Client: The target is a DUF2958 domain-containing protein from Bacillota, and the binder is a nanobody.
Target sequence: MKLITKELEKLFEKYPIGSQDGLAGKAKVIAKFFNPTGVGTWIITEGNKLENGDYEMFGYCHLGDDEMAELGYVMLSELENLKLPFGLKVERDLYMPKDCDLIQAMKTTGITPPSYMLEDYEKEQNNDNMDYDY
Starting nanobody: QVQLQESGGGLVQAGGSLRLSCAASGTIFNDNVQGWYRQAPGKQREWVAGILSDGRTDYADFVKGRFTISRDNAKNTVFLQMNSLKPEDTAVYYCNRLRIGYNLGQAPWGKGTQVTVSS

Modelled complex:
Amino acid sequence: MKLITKELEKLFEKYPIGSQDGLAGKAKVIAKFFNPTGVGTWIITEGNKLENGDYEMFGYCHLGDDEMAELGYVMLSELENLKLPFGLKVERDLYMPKDCDLIQAMKTTGITPPSYMLEDYEKEQNNDNMDYDY
Amino acid sequence: QVQLQESGGGLVQAGGSLRLSCAASGTIFNDNVQGWYRQAPGKQREWVAGILSDGRTDYADFVKGRFTISRDNAKNTVFLQMNSLKPEDTAVYYCNRLRIGYNLGQAPWGKGTQVTVSS
């Protein structure tokens, strides 16, 4: 499966590295990549296209353990070159809700968001007191 | 949704053998990967072995030649025969079942079965 589509290229242009600093769980999700054998999920919120055509991406990296999962960087080539059982490859989730934020993507994936992210998320929800109609 | 139950763990001396069982209930789809995973304290869960619906198997390098995965489709049960056990194989072992092409990210994990290999 092709991990980066033309639609995702436009999203990366909108959300380059650093563009969502400070948003934490409110950061908009560009894509979710996953290991089809069930261990490894990458929820990407920012990225830069490099001159060689690779992408430097930033997001939430969950390798099967909620306590060890963290925000971090991953290269598109690292995901494309990951050796999986049976010669499988990393896939892109085709069923992500449009325009969702990082907390929403975690919840739909069954990932427990870290407490520091939930505290900020709940605080910002209370302060905004606005319906997010997109 | 498939429900999975692990069993067969225990305490064994190095060089010994154990056979783990993973009983499944619910619908089995073709192209699903069924597999065994393990997690030692303070480490991330790691894949051990897998079996496709057509019977093809694959193994992590650290268990090749020592472990054998198999399935009894009539009983909806997957087995892991573990031979030549080492203290490094000590972990909680989990089975899981994933539908290819659908991210189950945090697919429900069972309680697992403890394997302890003494030196």
Structures and outcomes here are all computed: each effect is a structure prediction model's score for the interface, and no experiment has confirmed any of them.

Client: Real talk, is L98->S/Q106->V in CDR3 bad news for binding?

Consultant: No, it's neutral news: predicted binding stays about level, and the start remains the best design so far. Counting straight along the chain, L98 packs against the target's T37. S98 instead uses its side chain to hydrogen-bond the backbone of the target's P36. Position 106 only grazes the target's T109 either way. Perhaps the new polar contact offsets the lost greasy one.

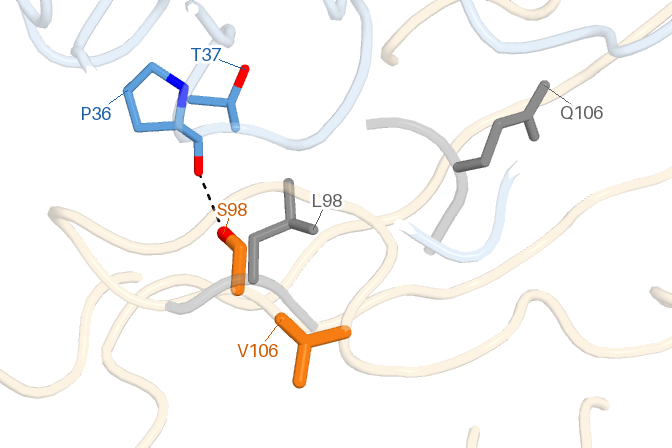
L98->S/Q106->V, with the old side chains in gray, the new ones in orange and the target's P36 and T37 in blue. In every panel, a dashed line is a polar contact in that particular model; the description keeps to bonds found in a majority of the models.

Client: What is the expected binding outcome of N103->S, also in CDR3?

Consultant: Probably unchanged binding, so the starting design is kept. N103 packs on the target's F34, while the smaller S103 just brushes it. Elsewhere, the binder's L98 picks up packing on the target's F86, which may make up for the loss.

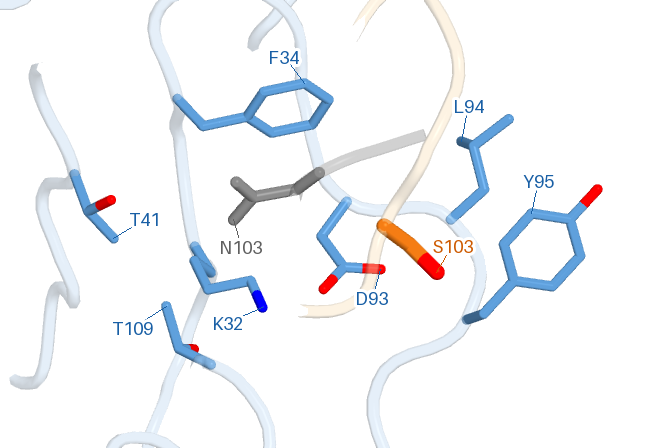
N103->S near the target's F34, D93 and Y95.

Client: Does L52->A/L104->F, one mutation in CDR2 and one in CDR3, compromise recognition of the target?

Consultant: Yes, predicted recognition is compromised, and the candidate is dropped. L52 packs on the target's F86, whereas L104 has no steady contact. The model offers no pose for the candidate that is reliable enough to read contacts from. Alanine has less greasy surface to offer F86, a plausible cause, but the pair doesn't separate the two mutations.

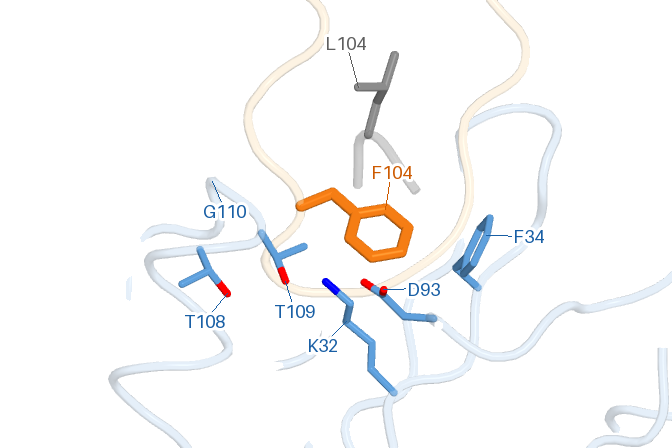
L52->A/L104->F, showing F104 laid onto the earlier design's pose near the target's F34, D93 and T108.

Client: Real talk, is G50->P in CDR2 bad news for binding?

Consultant: Yes, predicted binding suffers, and the start stays in place. G50 makes only a light touch on the target's F86, so little direct contact is at stake. The candidate's pose is too uncertain to interpret. Proline is bulkier and more rigid than glycine, so the harm may come through the shape of the loop.

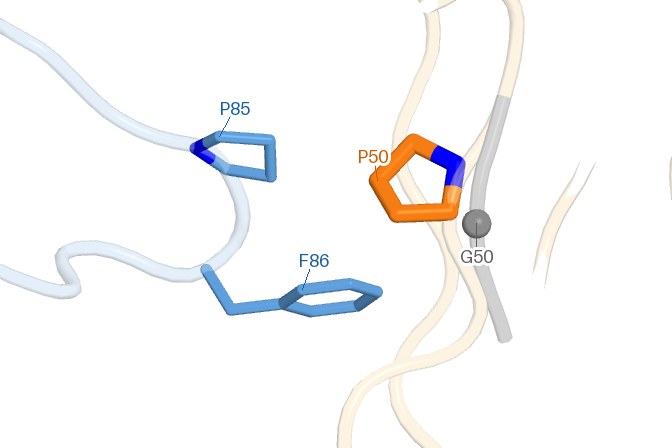
G50->P laid onto the earlier design's pose, with the target's P85 and F86.

Client: What is the expected binding outcome of Y102->D/L104->F, both in CDR3?

Consultant: Probably improved binding, and both mutations are carried forward in a new best design. Y102 packs on the target's Y95, and D102 gives that up. Position 104 has no steady contact before or after. What appears instead is packing between the neighbouring N103 and Y95. The contacts only partly explain the gain, and the pair doesn't show which mutation matters.

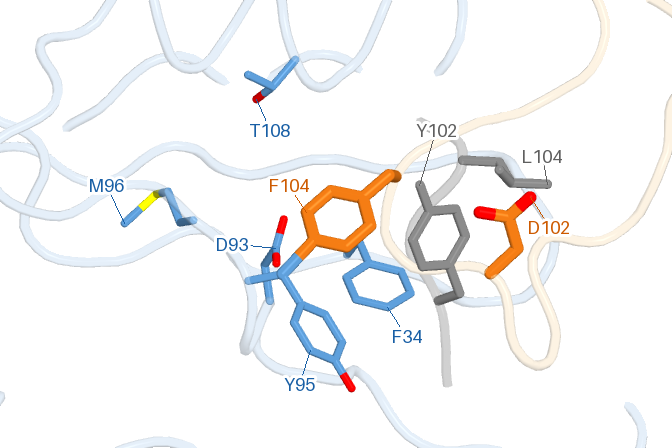
Y102->D/L104->F near the target's F34, D93 and Y95.

Client: Does D58->Y in CDR2 compromise recognition of the target?

Consultant: Yes, recognition is severely compromised in the prediction, and the best design so far is unchanged. D58 packs on the target's P85 and F86, and its side chain hydrogen-bonds the backbone of F86. With Y58 the model settles on no dependable pose. Tyrosine is much larger and lacks the negative charge, so it probably can't fill the same role.

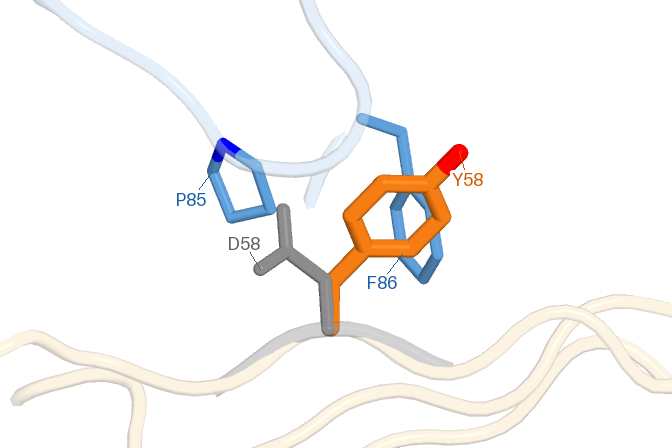
D58->Y laid onto the earlier design's pose, with the target's P85 and F86.

Client: Real talk, is G101->R/G105->P, two glycine replacements in CDR3, bad news for binding?

Consultant: Yes, predicted binding suffers, and the candidate is set aside. Neither glycine holds a steady contact with the target in the best design so far, and the candidate's pose is too doubtful to show new ones. The contacts therefore don't explain the drop. Swapping two small, flexible residues for a bulky charged one and a rigid one may disturb the loop.

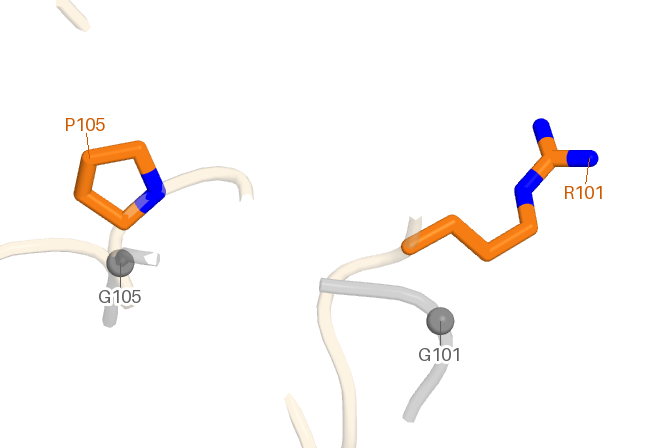
G101->R/G105->P, with no target residue close enough to be drawn.

Client: What is the expected binding outcome of I51->L/R99->T/I100->V, spanning CDR2 and CDR3?

Consultant: Probably much diminished binding, so nothing is carried forward. I51 merely grazes the target's F86. R99 does far more: it packs on the target's F34, P36 and G38 and hydrogen-bonds T41, despite sitting near the like-charged K32. I100 packs on the target's L88, and both CDR3 residues pair backbone to backbone with P36. The candidate has no trustworthy pose. Threonine's shorter, uncharged side chain is the biggest change, so losing R99 is a likely but unproven cause.

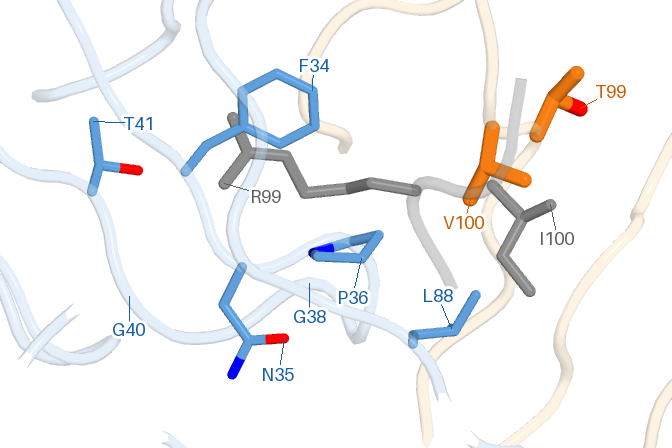
I51->L/R99->T/I100->V, showing T99 and V100 laid onto the earlier design's pose near the target's F34, P36, T41 and L88.

Client: Does N103->P in CDR3 compromise recognition of the target?

Consultant: No, predicted recognition improves, and P103 joins the best design so far. N103 packs on the target's F34 and Y95. P103 keeps both and adds packing on D93. Proline's nonpolar ring probably suits the two aromatic residues better than asparagine's polar side chain.

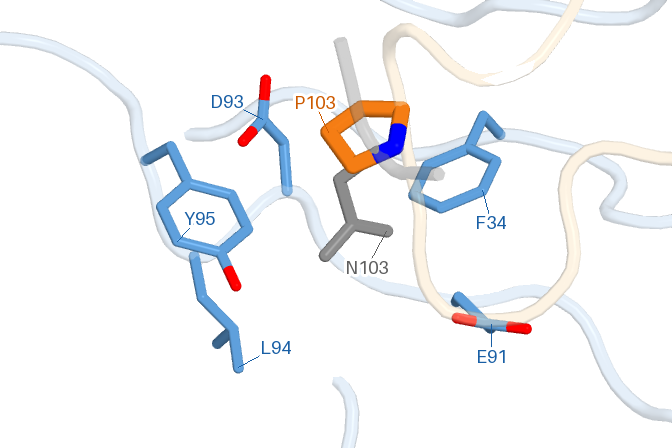
N103->P near the target's F34, D93 and Y95.

Client: Real talk, is G50->P/R56->K/D102->P, with two mutations in CDR2 and one in CDR3, bad news for binding?

Consultant: Yes, predicted binding suffers badly, and the best design so far stands. All three original residues touch the target only lightly: G50 and R56 at F86, D102 at F34 and E91. No reliable pose emerges for the candidate. G50->P also lowers the prediction when tried alone, so it may contribute here, but the shares of the other two are unknown.

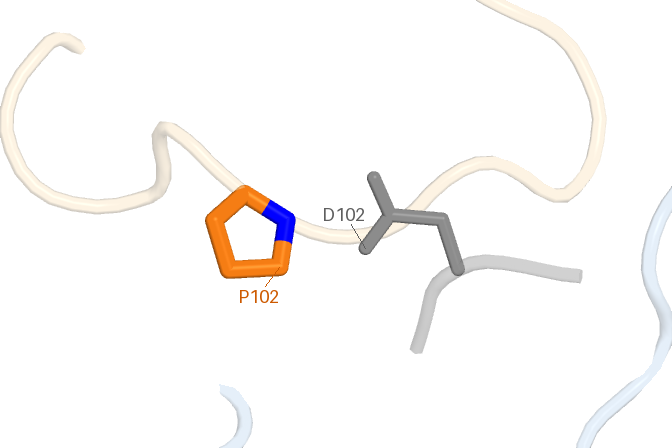
G50->P/R56->K/D102->P, showing P102 laid onto the earlier design's pose, with no target residue close enough to be drawn.

Client: What is the expected binding outcome of L98->S/I100->L/Q106->P, all in CDR3?

Consultant: Probably improved binding, and all three mutations are carried forward. L98 packs on the target's T37, while the side chain of S98 hydrogen-bonds T37's backbone. L100 keeps the packing on L88 and adds T37. P106 packs on G38, which Q106 only grazes. The binder's Q39, Q44 and G101 also gain contacts, though Y37, D58 and R99 each lose one. More nonpolar contact from L100 and P106 may help, but the credit belongs to the group.

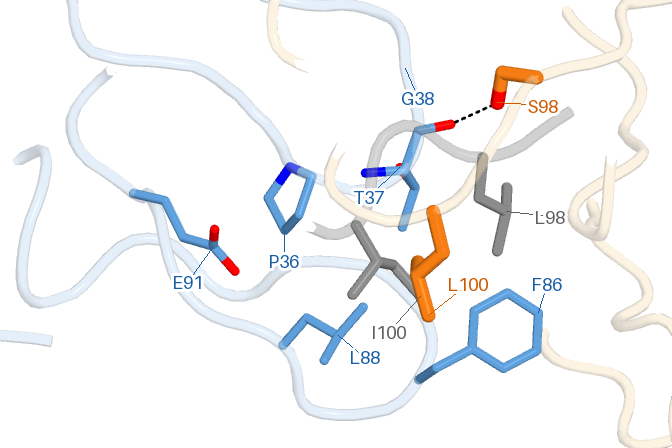
L98->S/I100->L near the target's P36, T37 and L88.

Client: Does G50->V/I51->V/S98->Y, two mutations in CDR2 and one in CDR3, compromise recognition of the target?

Consultant: Yes, recognition is severely compromised in the prediction, and the candidate goes no further. Yet its contacts look richer. V50 packs on the target's P85 and F86, and Y98 keeps the hydrogen bond to T37's backbone while packing on T37 and G38. The binder's D61 even forms a salt bridge with the target's K83. Only I51's faint touch on F86 goes. These contacts don't explain the fall.

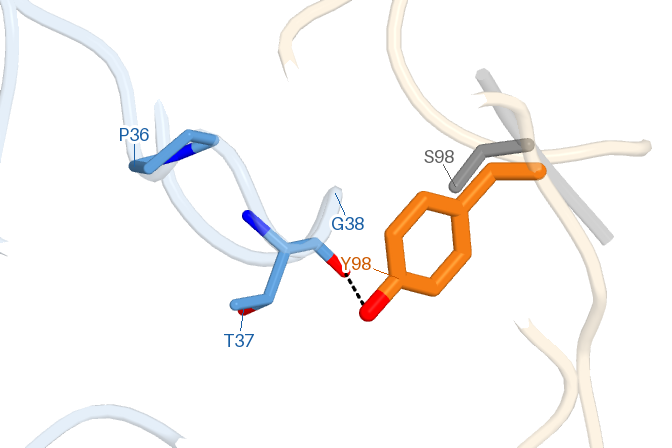
S98->Y, from the candidate G50->V/I51->V/S98->Y, near the target's P36, T37 and G38.

Client: Real talk, is R56->I in CDR2 bad news for binding?

Consultant: No, good news: predicted binding rises, and I56 becomes part of the best design so far. R56 barely reaches the target's F86, whereas I56 packs on it. A nonpolar side chain is a natural partner for an aromatic ring, and here the mutation stands alone, so the predicted gain is its own.

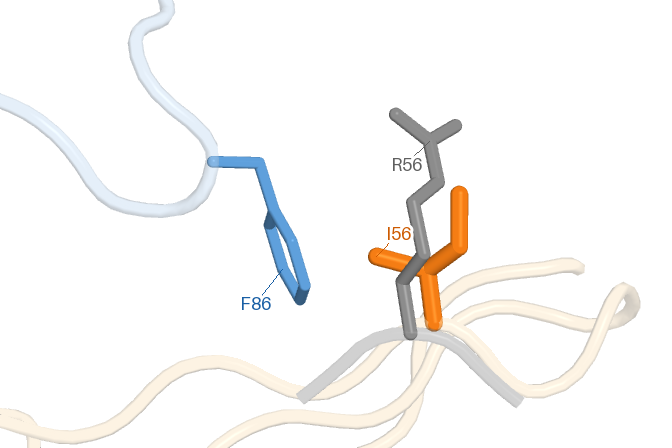
R56->I beside the target's F86.

Client: What is the expected binding outcome of L52->D/D58->A, both in CDR2?

Consultant: Probably much diminished binding, so both original residues stay. L52 packs on the target's F86. D58 does too, and its side chain also hydrogen-bonds F86's backbone. The candidate's pose can't be relied on. D52 would put a charge where a greasy side chain sits, and A58 has no polar group for the hydrogen bond. Either could do the damage.

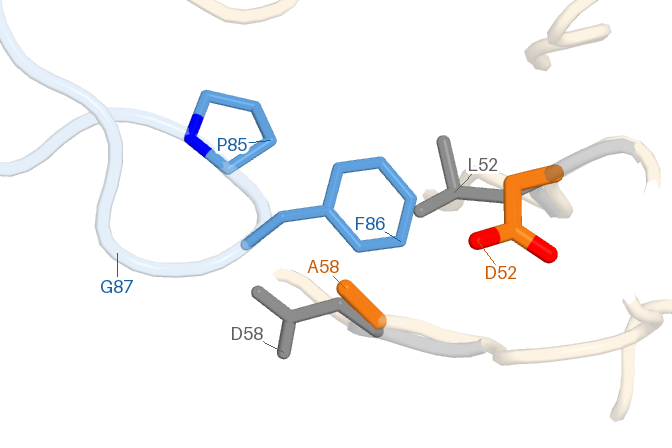
L52->D/D58->A laid onto the earlier design's pose, with the target's P85, F86 and G87.

Client: Does I51->L/D58->Y in CDR2 compromise recognition of the target?

Consultant: Yes, the prediction shows a severe loss, and the best design so far holds. I51 only skims the target's F86, while D58 packs on it and hydrogen-bonds its backbone. Again the model finds no dependable pose. D58->Y is just as damaging by itself, so it probably accounts for much of this, leaving the effect of I51->L unclear.

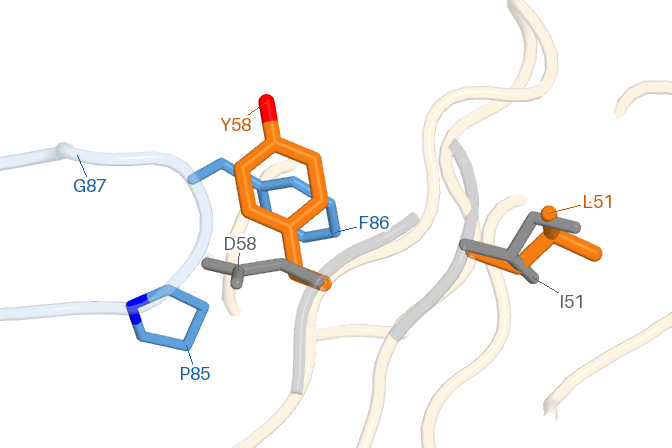
I51->L/D58->Y laid onto the earlier design's pose, with the target's P85, F86 and G87.

Client: Real talk, is L100->Y/F104->L in CDR3 bad news for binding?

Consultant: Yes, predicted binding suffers badly, and neither mutation is kept. L100 packs on the target's P36 and T37, and F104 packs on Y95. The candidate has no pose worth interpreting. Tyrosine is bulkier and more polar than leucine, and L104 lacks the aromatic ring that faces Y95. Either change could be responsible.

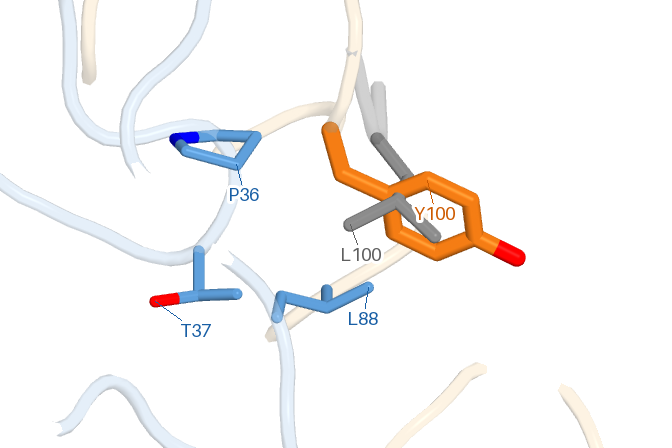
L100->Y, from the candidate L100->Y/F104->L, near the target's P36, T37 and L88.

Client: Which design is best overall?

Consultant: The one completed by R56->I. It also carries Y102->D/L104->F, N103->P and L98->S/I100->L/Q106->P, and its predicted binding is far better than the start's.
Final nanobody: QVQLQESGGGLVQAGGSLRLSCAASGTIFNDNVQGWYRQAPGKQREWVAGILSDGITDYADFVKGRFTISRDNAKNTVFLQMNSLKPEDTAVYYCNRSRLGDPFGPAPWGKGTQVTVSS

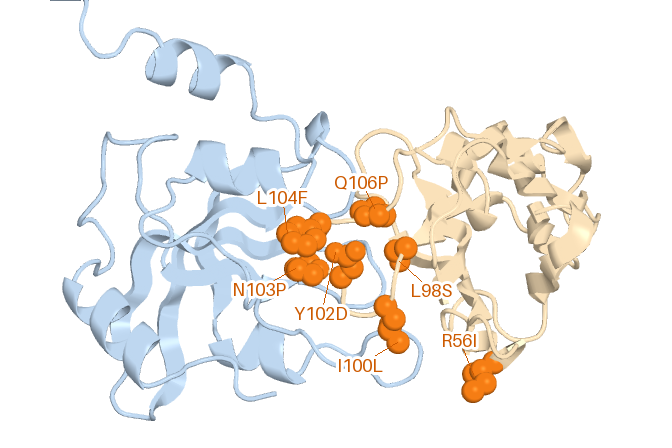
The whole final complex, with the target in pale blue, the binder in pale orange and the side chains that differ from the start as orange spheres.

Client: So what does this target want from a binder?

Consultant: The predictions favor a nonpolar CDR2 surface against the target's F86, with one well-placed acid. I56 has the clearest support, and L52 fits the same pattern, since both candidates that replace it fall, though each carries a second mutation. Keep D58: tyrosine fails there even alone, and alanine fails in a pair. Keep G50 small, because proline hurts alone and valine sits in a failing trio. I51 is best left as it is, as every candidate changing it drops, always in company.

In CDR3, P103 is the clearest choice, packing against the target's F34, D93 and Y95. Serine there merely matches the original asparagine. S98, L100 and P106 work as a group along the target's P36 to V39 stretch: a small polar residue, a medium nonpolar one and a proline. Bulky tyrosine at 98 or 100 appears only in failing combinations. D102 and F104 arrive together, so their separate worth is open, though F104 does pack on Y95 in the final design. Retain R99, G101 and G105, whose replacements all fall, again only in combinations.

The framework contributes too. Y37 and W109 pack on the target's V39, W47 on P85, and Q39, Q44 and R45 reach the L63 to M68 region. None of these is varied, so the contacts alone argue for keeping them.

Above all, avoid trading away D58 or stiffening CDR2 at G50, and don't judge a candidate by its number of contacts: one with richer contacts is still predicted to bind far worse.